# Editing a nanobody against a NIPSNAP domain-containing protein

Target, a NIPSNAP domain-containing protein: MITCHLKYVIDPYQLPAFEAYGKLWIDLVNRMGGVHHGYFLPSEGANNIAYALFSFESLAAYEQYRTASQTDPECIAAFALAEQQRFILSYERSFLRPMLG

Starting nanobody, numbered sequentially along its chain: QVQLQESGGGLVQAGGSLRLSCTTSGFTSSILFLSWFRQAPGEEREFVGAILTINDLTYYADSVKGRFTISRDNAKNTFYLQMNSLKTEDTAVYYCAAFRSPSSSYSRSRSSFYWGQGTQVTVSS

In silico complex, binder last:
């Protein structure tokens, strides 16, 4: 089991678009063989930092998911939302060993 | 259950216009995101554009930007794709797809995309 940790720097004036994006990816990751642990949005402190966590059985499974997502019509719609609206300014991706319980 | 029905397809000459409709039923108030896709024979489905229902923000594929417009009429539970300046390469089956966002947790509801059956658009030269 491997967990992908995403730290997003977002446009704070486009939070509704980022939220829609997150809801899409929770569904997409779960459909495509992963387990999504949720998005964590700005509350107190910085107004432009968000996180997401999701897991796959292995890095190989994650790679297969990434490859499949490039041709999946629903993933393409999600990518187009982010590309056109530009609410994600940058991100940092890390792969972690989960201890979920 | 969410159901989608496309209509308004047909034959049109190049340079012409056509408006597609996507009528939604079921949990339509929970639709967060509605997309239009198209598929030509032997091709993969291609993203055309989408509308975010919370603020009516729209976005489009580069191939249709400036020619196609997405809108909605909440009173009729209908989303529209207005297609102008049509080209022969716009010939395809057009699909609408809706992403339903669950507003509360409960046992049997699925958070998922829902797809229409498609409507044929043919652009003749």
């Amino acid at each position: 089991m491997i967990t992908c940790h995403l730290k997003y720097v977002i446009d704070p004036y486009q939070l509704p678009a980022f939220e829609a994006y997150g809801k899409l990816w929770i569904d997409l990751v779960n459909r495509m063989g992963g387990v999504h642990h949720g998005y964590f949005l700005p509350s107190e402190g910085a107004n432009n930092i968000a996180y997401a966590l999701f897991s796959f059985e292995s890095l190989a499974a994650y790679e297969q998911y990434r490859t499949a997502s490039q041709t999946d019509p629903e993933c393409i719609a999600a990518f187009a939302l982010a590309e056109q609206q530009r609410f994600i300014l940058s991100y940092e991706r890390s792969f972690l060993r989960p201890m979920l319980g | 259950q969410v159901q989608l029905q496309e209509s308004g397809g047909g034959l049109v000459q190049a340079g012409g216009s056509l408006r597609l409709s996507c009528t939604t039923s079921g949990f339509t108030s929970s639709i967060l995101f509605l997309s239009w896709f198209r598929q030509a024979p032997g091709e993969e489905r291609e993203f055309v554009g989408a509308i975010l229902t919370i603020n009516d923000l729209t976005y489009y594929a580069d191939s249709v930007k400036g020619r196609f417009t997405i809108s909605r009429d909440n009173a009729k539970n209908t989303f529209y794709l207005q297609m102008n300046s049509l080209k022969t390469e716009d010939t395809a089956v057009y699909y609408c797809a809706a992403f339903r966002s669950p507003s509360s947790s409960y046992s049997r509801s699925r958070s998922s995309f829902y797809w229409g059956q498609g409507t044929q658009v043919t652009v003749s030269s």

All structures and changes in binding described here are computed predictions, not measurements.

## The CDR loops and the target helices

What does an added hydroxyl do in F99Y, where the binder's CDR3 phenylalanine lies against target K23, L24 and D27? Predicted affinity is lower than for the starting design. No reliable pose emerges, but the hydroxyl may be hard to accommodate in the loop as it stands.

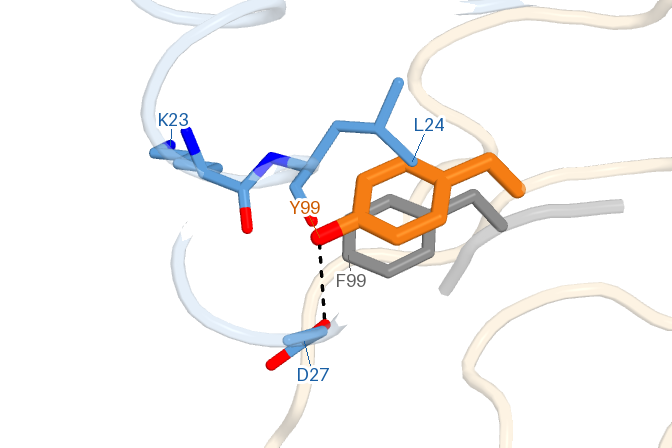
F99Y beside target K23, L24 and D27, with the old side chain gray, the new one orange and target residues blue. Each close-up shows one of several predicted models, with close polar atoms joined by dashes; the text counts only contacts that most of the models share.

Can CDR2 take charges through L52E+L57K, when L52 touches target A17 and A20, and L57 touches target Q85? The variant underperforms in silico and cannot be placed with confidence. Alanines offer glutamate no charge partner, a plausible cost, though either edit could be responsible.

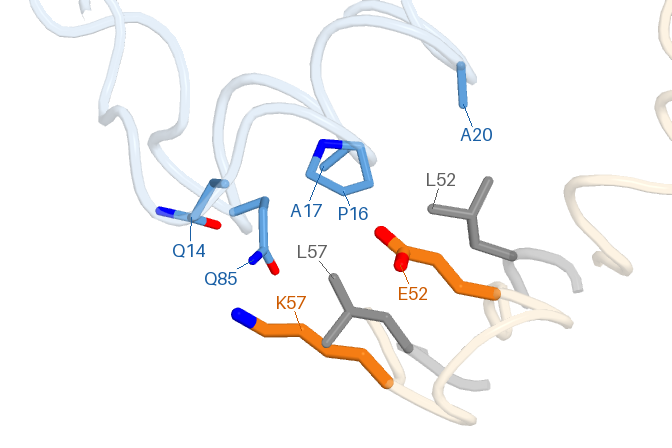
L52E+L57K with target Q14, P16, A17, A20 and Q85.

How does the hydrophobic pair L32M+F99L fare, replacing the CDR1 leucine on target A20 and K23 and the ring on target K23, L24 and D27? Predicted affinity is far lower, and the pose is uncertain. Losing the flat aromatic surface may hurt, but methionine's effect cannot be separated out.

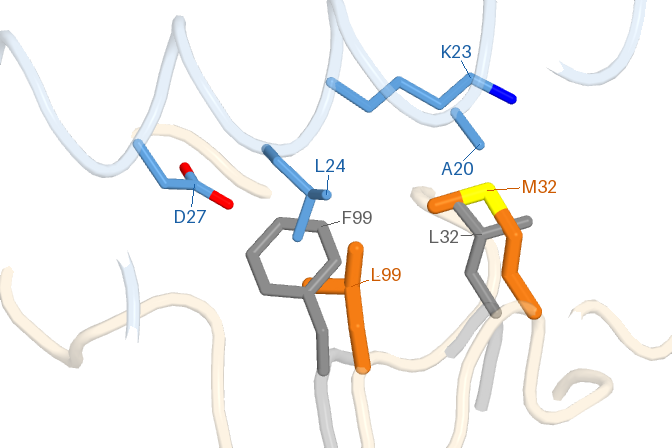
L32M+F99L with target A20, K23, L24 and D27.

What if the same two residues, which span target A20 to D27, become more polar in L32D+F99Y? This variant underperforms in silico, so the starting design stays. Binder Y99 rests on target K23 and L24 and hydrogen-bonds to their backbone, and binder S101 gains packing against K23. D32 finds no lasting partner, suggesting that lost leucine packing contributes to the drop.

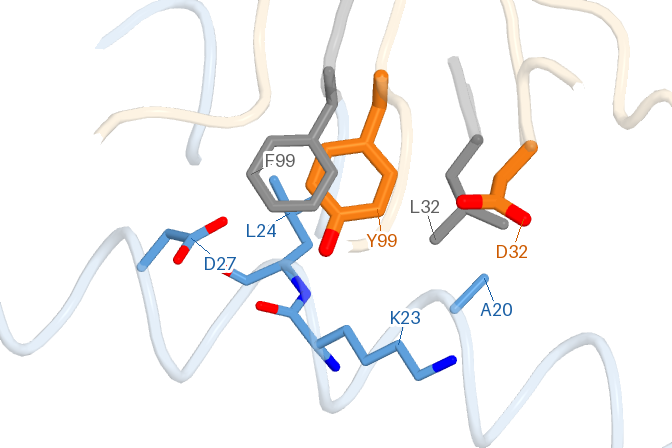
L32D+F99Y with target A20, K23, L24 and D27.

Does P102S matter, given that this CDR3 proline has no stable contact with the target? Predicted affinity is higher, making this the best design so far. The serine only grazes target K23 and D27, so the gain may come from freeing the loop's backbone.

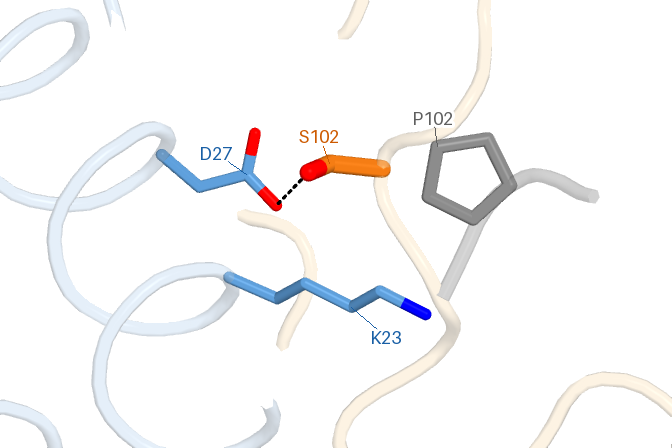
P102S near target K23 and D27, with the old binder laid onto the new pose.

With S102 in place, how does F99Y do at the ring covering target K23, L24 and D27? It underperforms badly in silico and is dropped. With no dependable pose the cause is unclear, but S102 alone evidently does not make tyrosine suit the site.

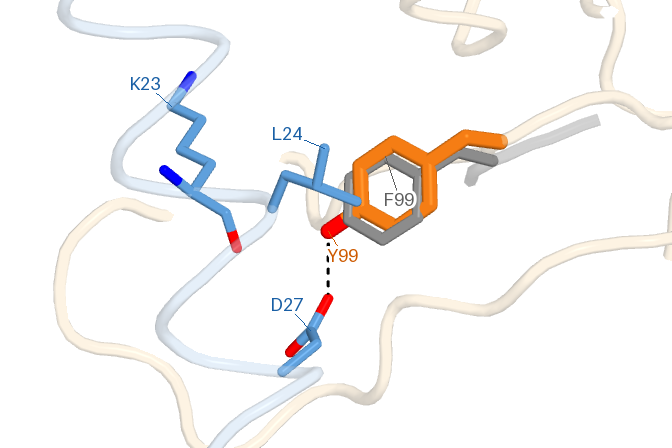
F99Y in the S102 design, with target K23, L24 and D27.

## The far end of CDR3 and the edge of CDR2

What comes of S109G, which removes a CDR3 side chain that makes no regular target contact? Predicted affinity is about the same, and the edit is not kept. The glycine merely brushes target R31.

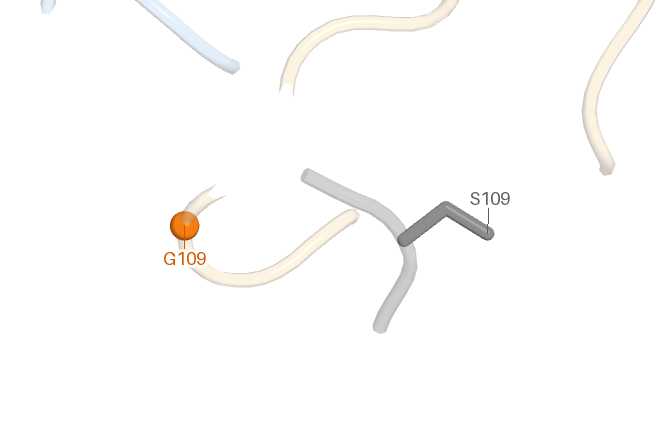
S109G, with the old binder laid onto the new pose.

And what of S109G+S112P, which also replaces a CDR3 serine in faint contact with target D27? The pair outperforms in silico, and both edits are carried forward. P112 nestles against target D27, L28 and R31, while G109 still only skims R31. Elsewhere, binder S102 gains a backbone hydrogen bond to D27, and binder Y106 and W115 gain packing on target I26 and E74, respectively. Since S109G alone is neutral, proline probably drives the gain by adding surface and stiffening the loop, perhaps with the glycine's help.

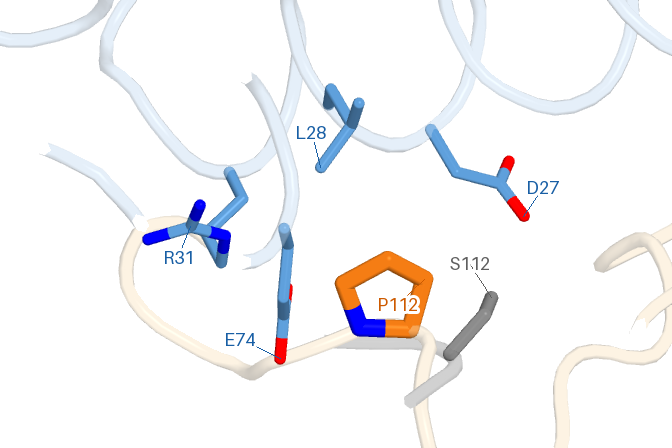
S112P with target D27, L28, R31 and E74.

Does I54V, trimming the CDR2 isoleucine that leans on target P16, make a difference? Predicted affinity hardly moves, so I54 stays. Valine still reaches P16, suggesting the extra carbon is dispensable. Binder Y106 leaves target I26 at no apparent cost.

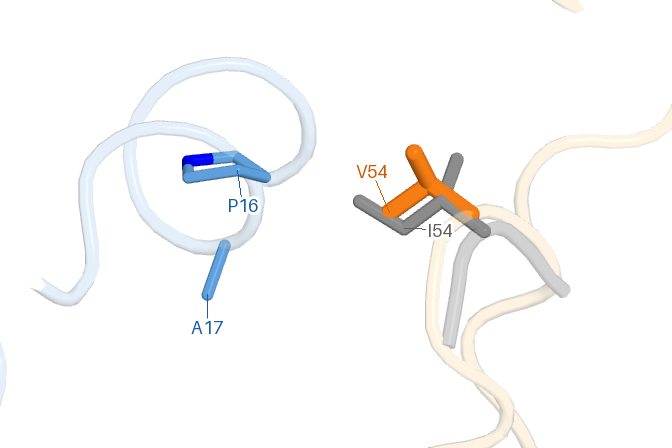
I54V with target P16 and A17.

Can one ring stand in for another in F113H, where CDR3 bridges target L24 and E74? Predicted affinity is far lower, with no trustworthy pose. The smaller, more polar histidine probably covers L24 poorly.

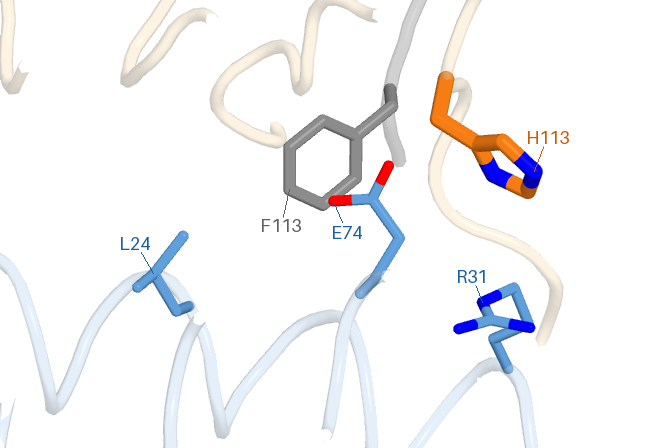
F113H with target L24, R31 and E74.

What follows from L32I+P112S, altering the leucine on target A20 and K23 and the proline on target D27, L28 and R31? The variant underperforms in silico. I32 keeps only K23, S112 scarcely reaches D27, and the contacts that binder S102, Y106 and W115 gained alongside the proline disappear. This fits a loop-organizing role for P112, although L32I may share the blame.

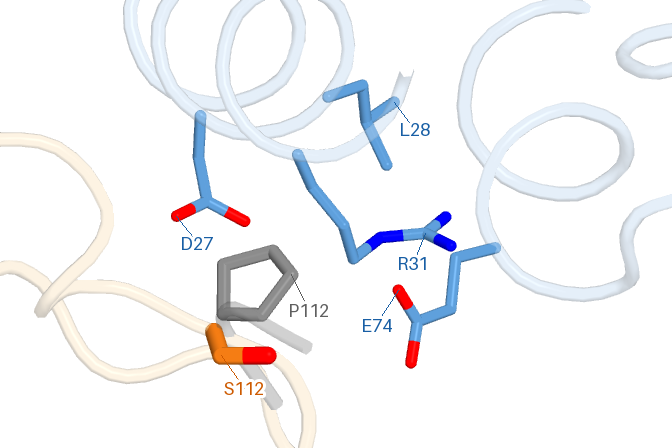
P112S with target D27, L28, R31 and E74.

## CDR3 along target K23 to R31

In a loop carrying S102, G109 and P112, what does F99Y do to the contact with target K23, L24 and D27? Predicted affinity is higher, and this becomes the best design so far. Y99 keeps the packing and hydrogen-bonds to D27 and the backbone of K23. Binder F33 shifts from target A77 to A20 and L81, while binder Y59 and S102 lose hydrogen bonds to A77 and D27, respectively. The remodelled loop probably positions the hydroxyl favorably, which would explain why the same edit fails in earlier settings.

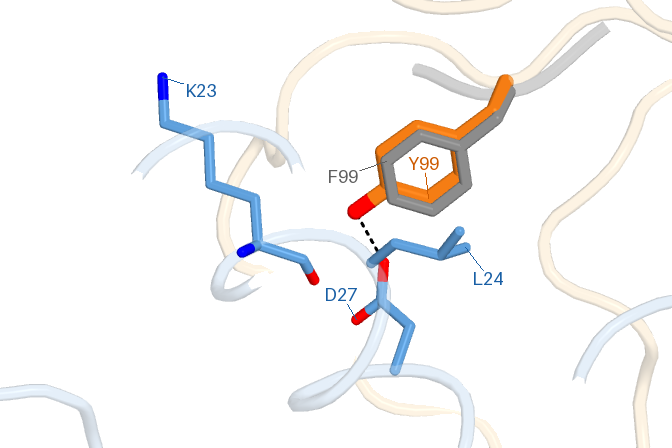
F99Y in the P112 design, with target K23, L24 and D27.

Does a positive charge suit CDR3 in S111R, where the serine hydrogen-bonds to target E74? The variant underperforms by a wide margin in silico. The arginine ends up near target R31, also positive. Amid other shifts, binder G109 loses its backbone bond to R31, and binder K65 replaces Y60 in bonding to target Q84. Repulsion and the lost E74 bond are the likely causes.

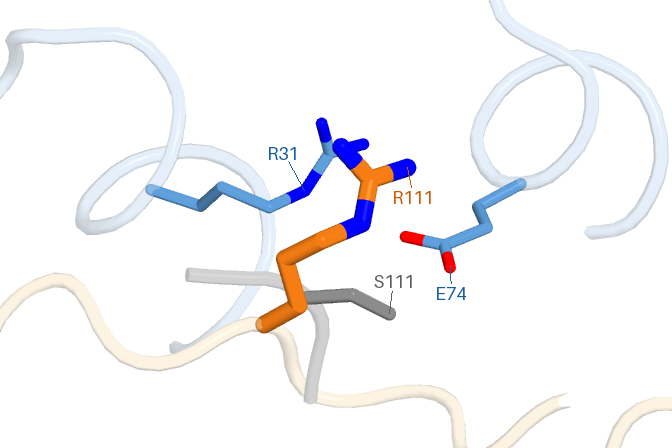
S111R with target R31 and E74.

What does a larger side chain bring in G109L, where the binder's backbone hydrogen-bonds to that of target R31? Predicted affinity is much lower. Leucine holds no persistent contact, so the close backbone approach probably depends on a small or flexible residue.

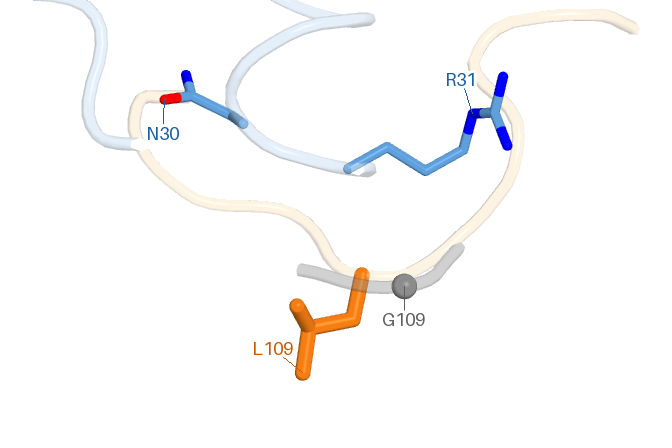
G109L with target N30 and R31.

What happens on restoring proline with S102P, now that the serine has no settled target contact? The variant performs about equally in silico, and S102 stays. Proline also remains off the target, while binder S101 and S103 gain hydrogen bonds to target K23 and D27, respectively. Serine's earlier advantage seems to depend on the rest of the loop.

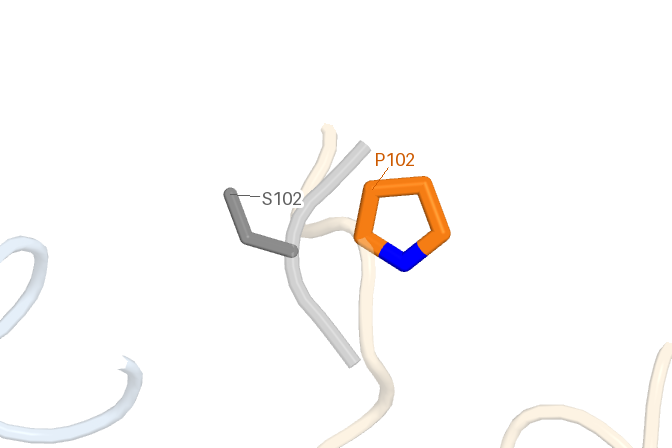
S102P in the binder's CDR3.

How does CDR3 respond to S105R+Y106R, when S105 has no consistent partner and Y106 rests on target N30? Predicted affinity is essentially unchanged, and neither edit is kept. Neither arginine engages the target steadily, suggesting that these side chains contribute little.

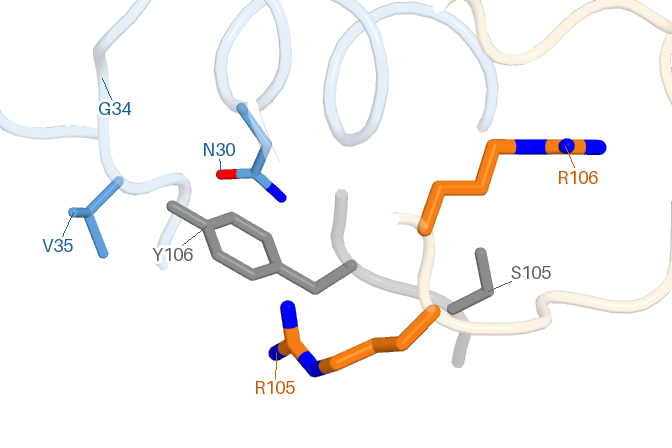
S105R+Y106R with target N30, G34 and V35.

## Around target L81 and Q85

What is the effect of F33I+L57G, shrinking a CDR1 ring on target A20, L24 and L81 and a CDR2 leucine on target Q85? The pair outperforms in silico and is carried forward. I33 only lightly touches L24 and L81, G57 just brushes Q85, and binder L52 loses target A20. These thinner contacts do not explain the gain, and neither edit can be credited alone.

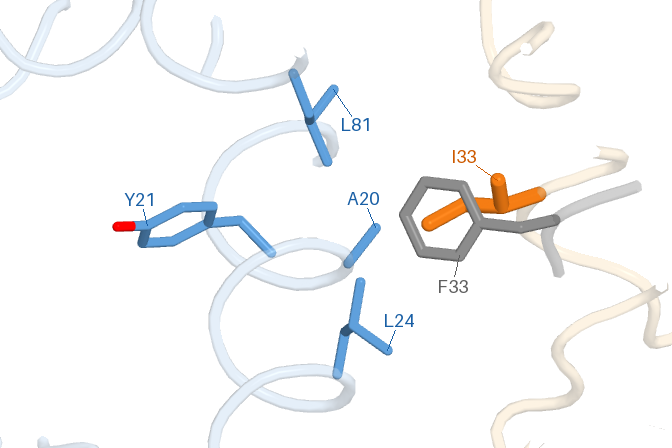
F33I with target A20, Y21, L24 and L81.

What about T58A+Y106G, when T58 in CDR2 makes a backbone hydrogen bond to target Q85 and Y106 now only grazes target N30? Predicted affinity stays level, and the edits are not adopted. A58 loses that bond and skims target Q84, while G106 gains a backbone hydrogen bond to target D27. The two changes may offset each other.

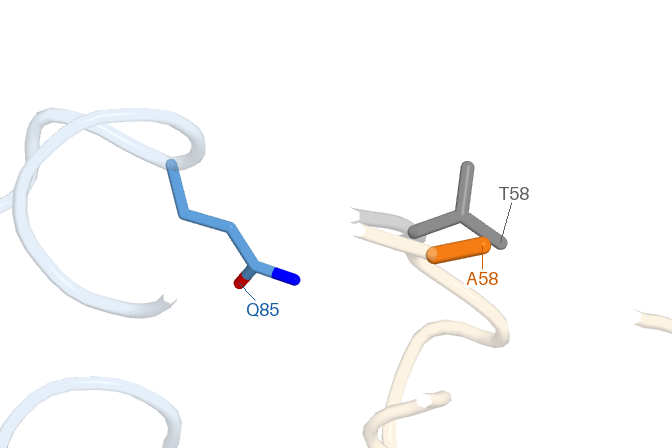
T58A with target Q85.

## The whole interface

The best design overall carries F33I+L57G+F99Y+P102S+S109G+S112P. Its predicted affinity is far higher than the starting design's, and its interface is modelled with confidence.

Final nanobody: QVQLQESGGGLVQAGGSLRLSCTTSGFTSSILILSWFRQAPGEEREFVGAILTINDGTYYADSVKGRFTISRDNAKNTFYLQMNSLKTEDTAVYYCAAYRSSSSSYSRGRSPFYWGQGTQVTVSS

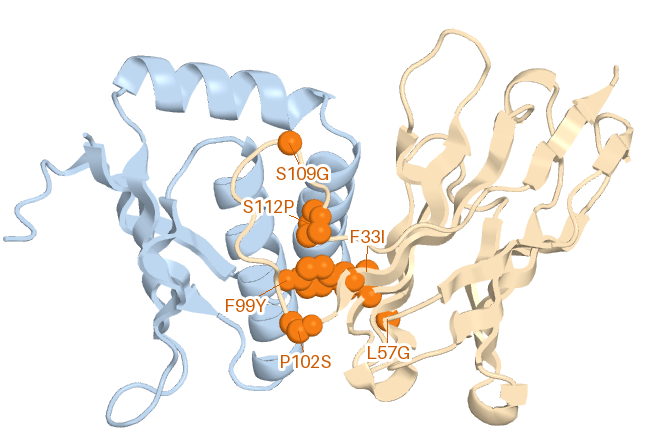
The final complex, with the target pale blue, the binder pale orange and side chains that differ from the start as orange spheres.

The predictions favor a binder whose CDR3 fits closely against target K23 to R31 and reaches E74. That means an aromatic ring at binder position 99, with tyrosine preferred only once G109 and P112 are present. It also means glycine at 109 for the backbone bond to R31, a small hydrogen-bonding residue at 111 for E74, proline at 112 against D27 and L28, and a hydrophobic ring at 113 over L24.

Around this core, hydrophobic binder residues 32, 52 and 54 cover target P16, A17 and A20. Binder F37, F47 and Y59 line the helix from target P73 to Q84, though no variant tests them. Smaller residues at binder positions 33 and 57 are favored as a pair, while 105 and 106 tolerate change.

The predictions argue against arginine at 111, leucine's bulk at 109 and histidine at 113. On the less certain evidence of combined edits, they also disfavor losing the ring at 99 and placing charges at 32, 52 or 57.